# A minibinder for the loops and strands of a bacterial Ig-like domain

A surface rich in loops poses an awkward chemical problem. Backbone amides and carbonyls lie among hydrophobic side chains and acidic groups, so a binder has to cover the nonpolar patches while compensating polar groups for the water they lose. The target here, a bacterial Ig-like domain-containing protein from Eubacteriales, presents just such a mixture.

Target sequence: MKRWLTLTLAGLLALSLAGCGSSDGAGSSAPQKINSSSSESSSVQTAGDPWGLTLSVKDVTPTGLTLVITQQGGSPSGELQYGGAYTLEVEQDGTWQNVPDIVDGNFAWDGMAYLVTMDGETEQAVDWNWLFGPLSPGHYRLSKEFMDFRDTGDYDTQLYEVEFDIP

Starting minibinder, 82 residues: GRGVDENGNAYFPPDTLANLIDYARRTFRNAKMLIRYKGASPEEKEELAQEAMEAVLEEARKIPGVSIEAVEEFLEELKAKL

Co-folded model of the target and the binder:
Amino acid sequence: MKRWLTLTLAGLLALSLAGCGSSDGAGSSAPQKINSSSSESSSVQTAGDPWGLTLSVKDVTPTGLTLVITQQGGSPSGELQYGGAYTLEVEQDGTWQNVPDIVDGNFAWDGMAYLVTMDGETEQAVDWNWLFGPLSPGHYRLSKEFMDFRDTGDYDTQLYEVEFDIP
Amino acid sequence: GRGVDENGNAYFPPDTLANLIDYARRTFRNAKMLIRYKGASPEEKEELAQEAMEAVLEEARKIPGVSIEAVEEFLEELKAKL
Repeated sequence: MKRWLTLTLAGLLALSLAGCGSSDGAGSSAPQKINSSSSESSSVQTAGDPWGLTLSVKDVTPTGLTLVITQQGGSPSGELQYGGAYTLEVEQDGTWQNVPDIVDGNFAWDGMAYLVTMDGETEQAVDWNWLFGPLSPGHYRLSKEFMDFRDTGDYDTQLYEVEFDIP
Repeated sequence: GRGVDENGNAYFPPDTLANLIDYARRTFRNAKMLIRYKGASPEEKEELAQEAMEAVLEEARKIPGVSIEAVEEFLEELKAKL
């Protein structure tokens, strides 16, 4: 079964804030950021996040993973949605560096949007082979923007991150 | 409209003018994020904008009765905000 639809967005220039917000506090975690479970260890905490969202991963390979979007609690004002776009960073010497793309020419993610399953989990298959190629062993971070959509022109965005390893 | 994928999750195809407008705004928002991510040069920024415009126009051509010229004018407004 494929995914449900997500709601439409209105054009706010929140991107400047989302980028700044997610990048401040080097060495301090973004809200609700967690590391990947590395041996089926316990507990992903979703409490405290304004939208009740937490990201985790499974089925990690050098070419992709399954992103698990858990929604529980929080107080979203509209419908939570996401699209296909994301970014990858690799940790080197205590800092995050963007993983360079390998695309010859240009690419753009389309504007397709999907709804987050409330009080549950939503899975998104992420295959980055076409964009970044197989990742080298290392510690990585995937960042994805979510939207709390109320109506055209009336939404908020927040950036969420999840860390994982390529052995 | 609103569709349902095979997992039962709702999605919004760009199949009406209203859905297309929101699709376009999200497409350009994604392009802006990518520009910031890779530190795009002015030439790369122009190319990414063109890719975003083509993605939206491809969907616009599928909608009966939509003026492609009007969509192009709207997309130029979005491009100007990149």

Every complex described here is a computed model, and every binding outcome is a prediction drawn from those models rather than a measurement. Each round makes one or two substitutions in the template, meaning the best design so far, and is judged against it.

At the start, the binder's first helix lies across the target's loops and neighbouring strands. Its second strand and the following loop pair with the backbone of target A113 and L115, while its second helix approaches target N106.

## The helices beside the target's long loop

Round 1 combines K38H in the first helix with E47N in the second, and the result is a predicted loss. Binder K38 forms a salt bridge with target D101, which histidine replaces with a hydrogen bond and some packing. Binder E47 lies against target N106 and hydrogen-bonds to it, whereas the shorter asparagine hardly reaches it. Giving up either the charge pair or the hold on N106 could account for the loss, and the template keeps both original residues.

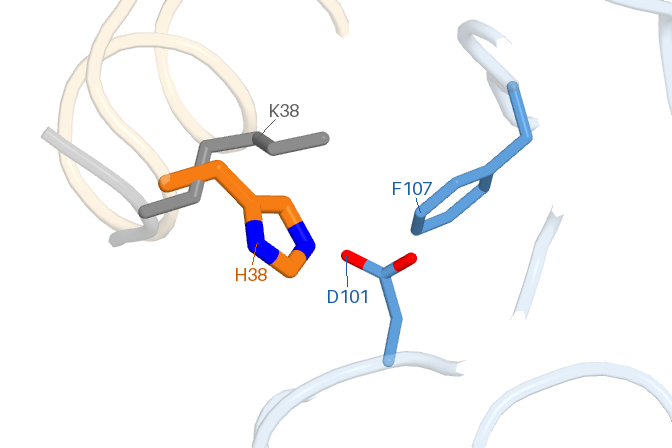
K38H beside target D101 and F107, with the old side chain in gray, the new one in orange and target residues in blue. Only one of the repeated predictions is pictured each time, with dashes for its possible hydrogen bonds; the text follows the consensus of the predictions, so the two can differ.

In round 2, A55L in the second helix is predicted to be beneficial. The alanine has no consistent contact with the target, but leucine reaches target A108 and D110. The binder also shifts, bringing its L48 against target N106. The longer aliphatic side chain probably fills space between helix and loop that a methyl group leaves open. A55L enters the template.

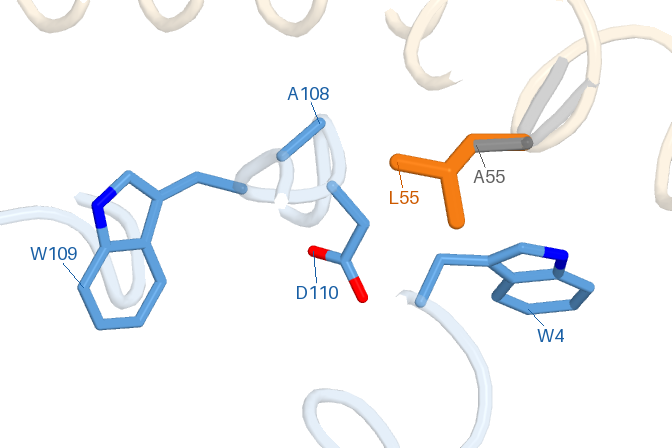
A55L with target W4, A108, W109 and D110.

## The pairing strand and the first helix

Round 3 pairs Y11R in the second strand with Y23L in the first helix, for a large predicted loss. In the template, Y11 rests against target M112 and Y114, and Y23 covers target D110, G111 and M112. The variant cannot be placed reliably on the target, so there are no new contacts to interpret. Removing both rings around target M112 may be too costly, but this round cannot apportion the blame. Neither substitution is kept.

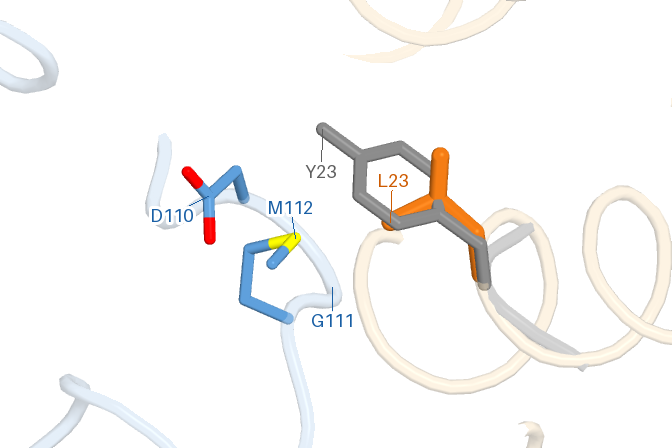
Y23L, with the variant superimposed on the template's pose, near target D110, G111 and M112.

L34V, farther along the first helix, is predicted to be neutral in round 4. Valine meets target F107 just as leucine does, and a shift in pose brings binder L48 against target A108. The phenyl ring apparently accepts a shorter hydrophobic partner. With no clear advantage to the change, leucine stays.

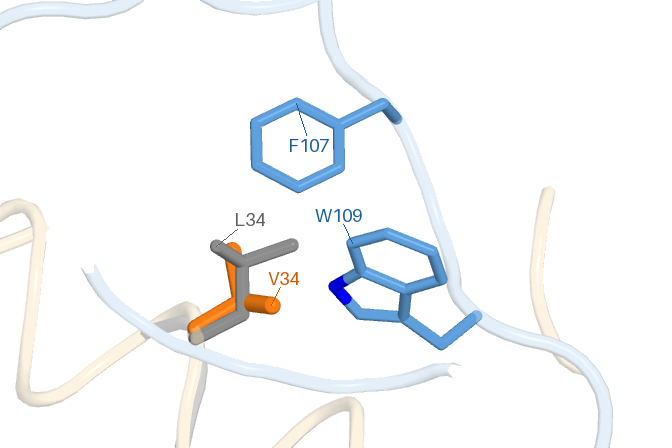
L34V next to target F107 and W109.

Round 5 takes Y11R alone, and predicted binding is essentially unchanged. Arginine gives up the contact with target M112 but still lies along target Y114, as its long side chain is well able to do. This points to Y23L, alone or in combination with Y11R, as the likely trouble in round 3. The template retains Y11.

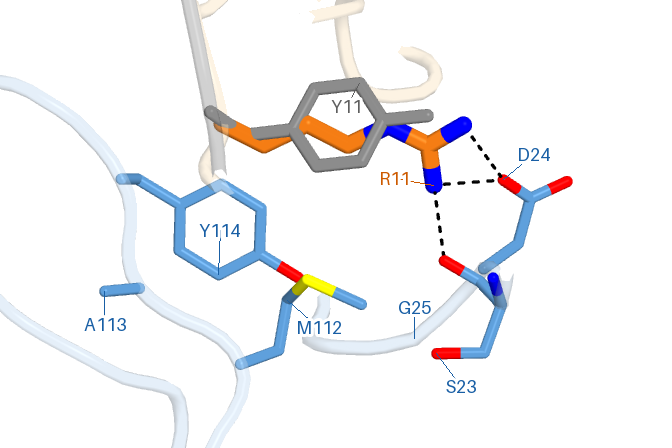
Y11R with nearby target residues, including M112, A113 and Y114.

In round 6, N30A in the middle of the first helix is predicted to be deleterious. The asparagine fits against target A85 and W109 and hydrogen-bonds to the backbone of target D110. Alanine preserves only the W109 contact. A small amide seems well suited here because it both occupies the space and satisfies a loop backbone group, and N30 remains.

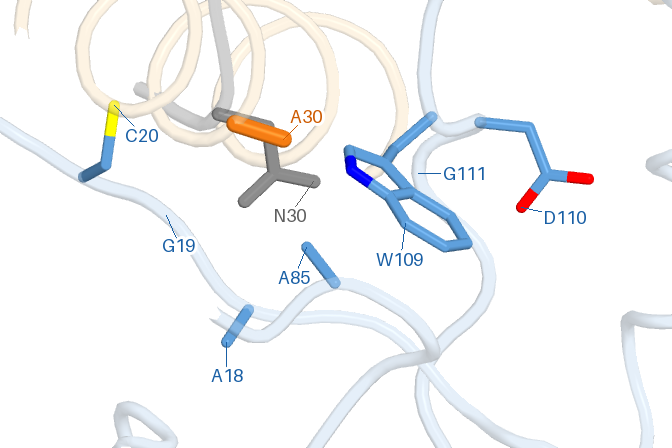
N30A among target residues including A85, W109, D110 and G111.

Round 7 makes the adjacent substitution R29W, which brings a large predicted loss. Arginine forms a salt bridge with target E145. Tryptophan touches both E145 and target A85, and in the altered pose binder R25 meets target Y155, but the charge pair is gone. A bulky neutral ring beside a carboxylate that has lost its partner is a plausible cause, and the added packing does not make up the difference. The template keeps R29.

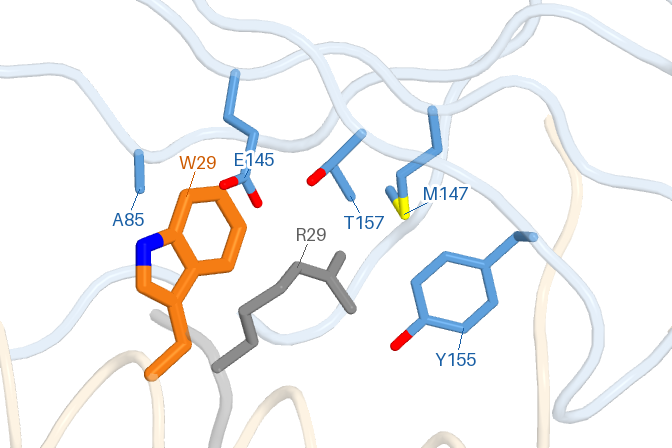
R29W with target A85, E145, M147, Y155 and T157.

I21F and Y23F, both in the first helix, together give a predicted loss in round 8. Binder I21 only grazes target T152, and phenylalanine there finds no lasting contact. At position 23, phenylalanine covers target D110, G111 and M112 just as tyrosine does. The contacts therefore explain little. The missing hydroxyl or the extra bulk at position 21 could be responsible, and both substitutions are dropped.

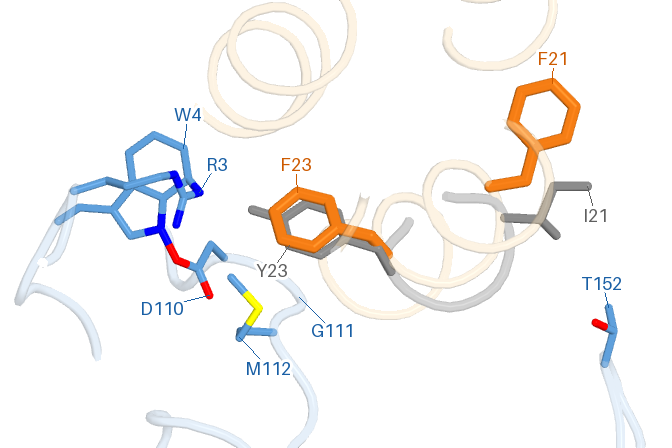
Y23F and I21F with target residues including D110, G111, M112 and T152.

Round 9 introduces A18P and D22E near the start of the same helix, a pair predicted to be neutral. Proline loses alanine's marginal contact with target T152. Glutamate does what aspartate does, lying against target F149 and T152 and hydrogen-bonding to the threonine, although binder L48 moves off target N106. There seems to be room for a longer acidic side chain at position 22, but the template is unchanged.

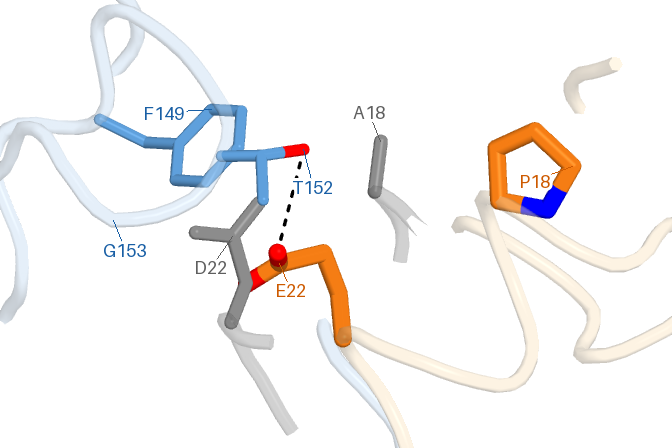
D22E and A18P near target F149, T152 and G153.

## Around the backbone pairing

Round 10 changes two binder loop residues, R2T and F12L, and is predicted to be strongly deleterious. Binder R2 makes a salt bridge with target E79 and leans on target L115, while threonine loses the bridge and only brushes L115. Leucine at position 12 preserves the backbone hydrogen bond to target A113 and the contacts with A113 and L115, but lacks phenylalanine's reach to target Q81.

The disturbance extends to the first helix. Although some new contacts appear there, binder D22 lets go of target T152 and binder Y23 leaves target D110. One or both loop residues may help set the register of the whole interface, and the template retains both.

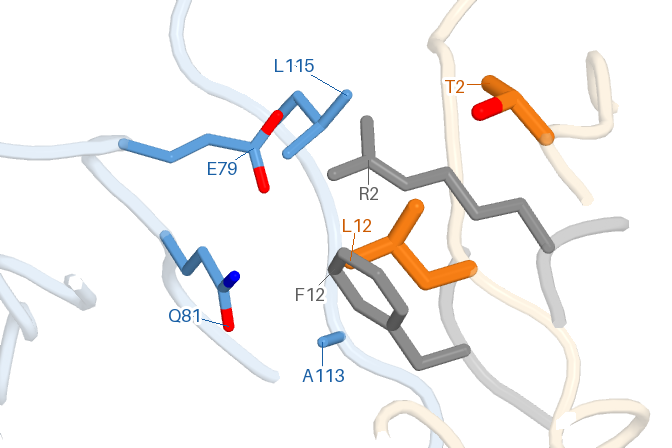
F12L and R2T with target E79, Q81, A113 and L115.

Y11V, in the second strand, makes no appreciable predicted difference in round 11. Like arginine before it, valine keeps the contact with target Y114 and loses the one with target M112. Since such different side chains perform alike, this position appears permissive, and its contact with M112 dispensable. Tyrosine stays in the template.

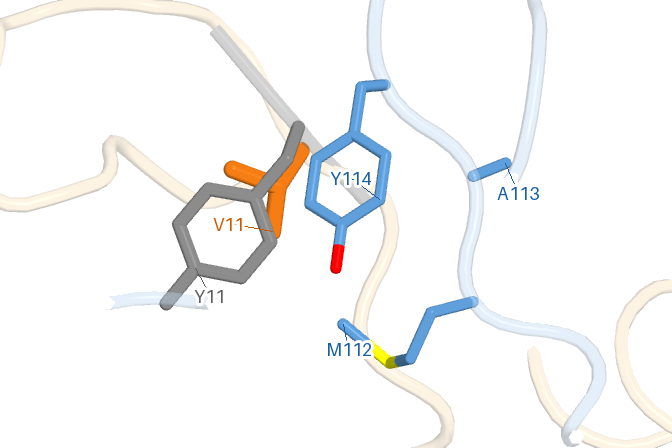
Y11V beside target M112, A113 and Y114.

Round 12 couples A10L in the second strand with M33W in the first helix, and a large predicted loss follows. In the template, A10 touches target L115 and pairs with its backbone, while M33 rests on target T87. Modelling yields no trustworthy arrangement for the variant. Both substitutions add bulk at existing contacts, so crowding is a reasonable guess, though it could lie at either site. Neither is carried forward.

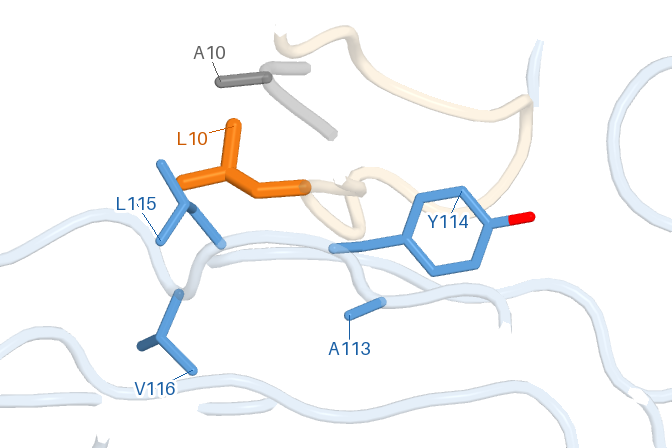
A10L, with the variant superimposed on the template's pose, beside target A113, Y114, L115 and V116.

## The second and third helices

Round 13 tests L48I in the second helix and yields a predicted gain. Both isomers sit against target N106, so the contacts alone do not explain it. The pose does shift, and moving the branch closer to the backbone may seat the helix more comfortably against the loop. L48I joins A55L in the template.

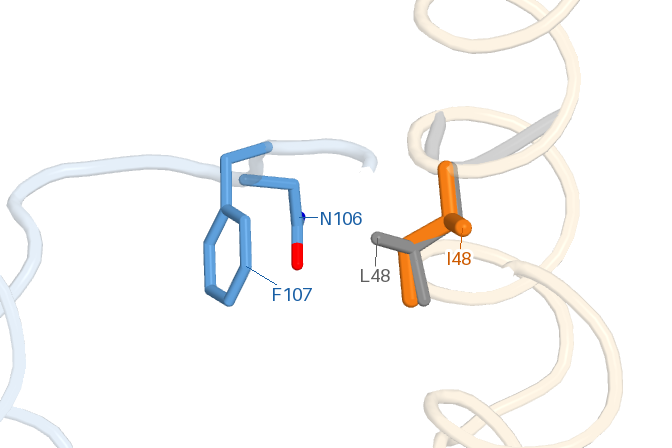
L48I next to target N106 and F107.

In round 14, the charge reversal E77K in the third helix is predicted to be neutral. Neither glutamate nor lysine has a persistent target partner, even though the pose moves. The target's acidic groups are presumably too distant for a positive charge here to matter, and E77 is retained.

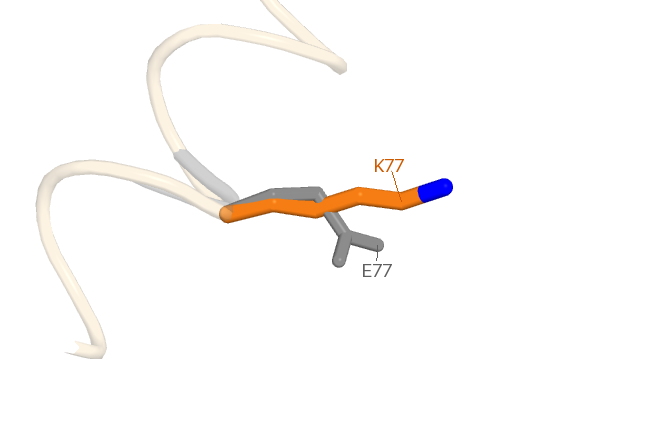
E77K, with no target residue close enough to be drawn.

F74W, also in the third helix, leaves predicted binding about level in round 15. Phenylalanine has no regular contact with the target, whereas the larger indole reaches target L13. That hydrophobic contact may be too peripheral to contribute much, and the substitution is not adopted.

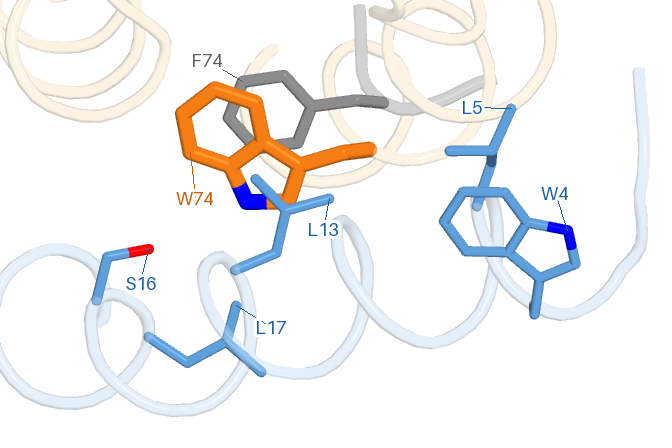
F74W with target W4, L5, L13, S16 and L17.

## Contacts along target N106 to L115

Round 16 applies L34V to the first helix of the template that now carries I48, and it is again predicted to be neutral. Valine maintains the contact with target F107, and binder Y37 picks up target F132. The same result in two backgrounds suggests that position 34 does not need leucine's full length. The template stays as it is.

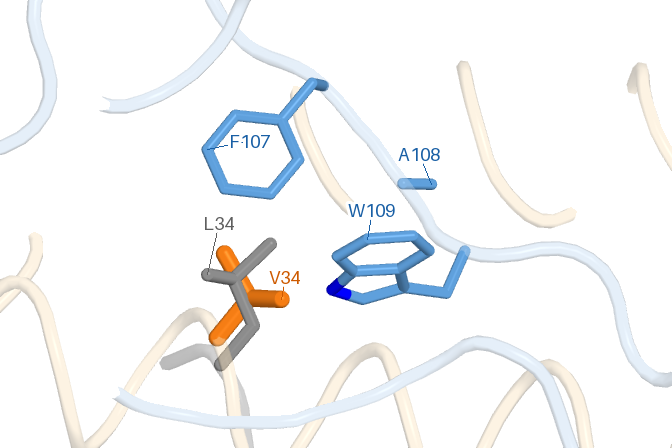
L34V with target F107, A108 and W109.

Round 17 isolates A10L in the second strand, with no clear predicted gain or loss. Leucine keeps both the backbone hydrogen bond and the packing with target L115, while the binder adjusts so that its F12 lies against target A113. A pairing made through the main chain can apparently tolerate this larger side chain. That makes M33W the likelier source of the loss in round 12, although it is not tested alone and the template has since changed. Alanine is kept.

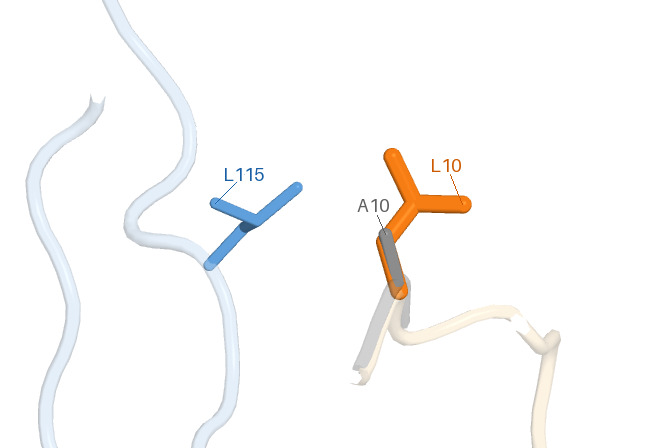
A10L beside target L115.

In round 18, L34T in the first helix and E51I in the second are together predicted to be beneficial. Threonine still contacts target F107. Glutamate at position 51 lies against target F107 and A108, and isoleucine keeps both while adding target N106. Binder Y37 also meets target F132, though that contact comes without benefit in round 16.

Replacing a carboxylate with a hydrocarbon beside phenylalanine and alanine should make this patch easier to bury. The neutral results with valine, which is shaped like threonine, also hint that E51I matters more. Neither substitution is tested alone, however, so the gain belongs to the pair, and both enter the template.

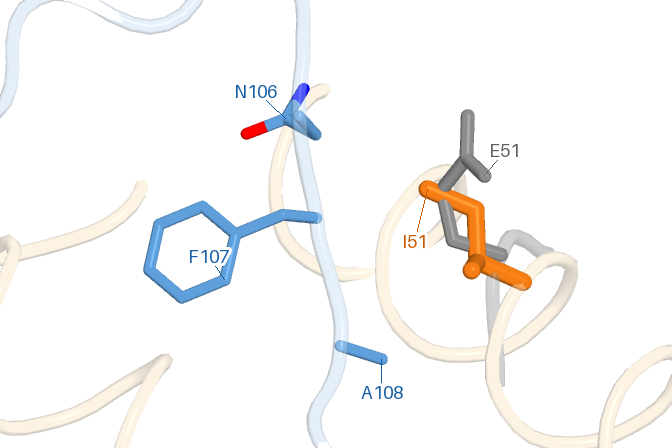
E51I with target N106, F107 and A108.

## The interface as a whole

The best design of the series carries L34T, L48I, E51I and A55L. It shows a large predicted gain over the start, and its interface is modelled with confidence.

Final sequence: GRGVDENGNAYFPPDTLANLIDYARRTFRNAKMTIRYKGASPEEKEEIAQIAMELVLEEARKIPGVSIEAVEEFLEELKAKL

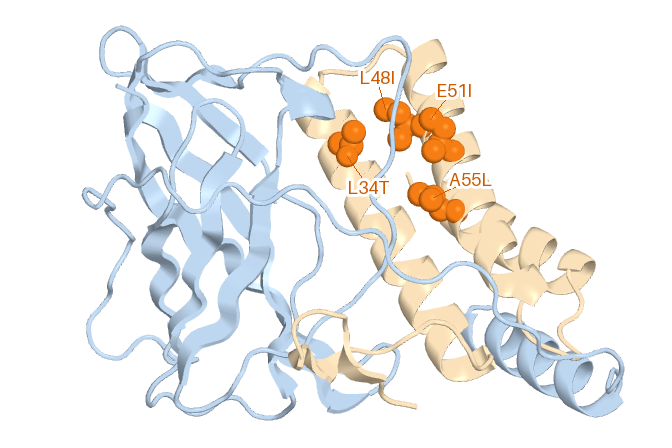
The whole final complex, with the target in pale blue, the binder in pale orange and the side chains that differ from the start as orange spheres.

The predictions favor a binder with specific polar partners on its first helix and aliphatic side chains on its second. The clearest polar preferences are arginine at position 29 for target E145 and asparagine at 30 for the backbone of target D110. On the second helix, I48 and L55 each improve predicted binding along the target loop from N106 to D110, as does I51 in company with T34.

Paired substitutions give less direct support for keeping binder R2 and K38 opposite target E79 and D101, binder E47 against target N106, and aromatic rings at binder positions 12 and 23. The backbone pairing through binder positions 10 and 12 is present in both the starting and final models, as are hydrogen bonds from binder R26, T27 and Y37 to the target's main chain, though these three residues are never varied.

There is latitude in the side chains at binder positions 10, 11, 34, 74 and 77, and position 22 appears to accept either acid. What the predictions discourage is trading a salt bridge for neutral packing, removing the amide that satisfies the loop backbone and, more tentatively, shrinking Y23 to leucine or enlarging M33 to tryptophan.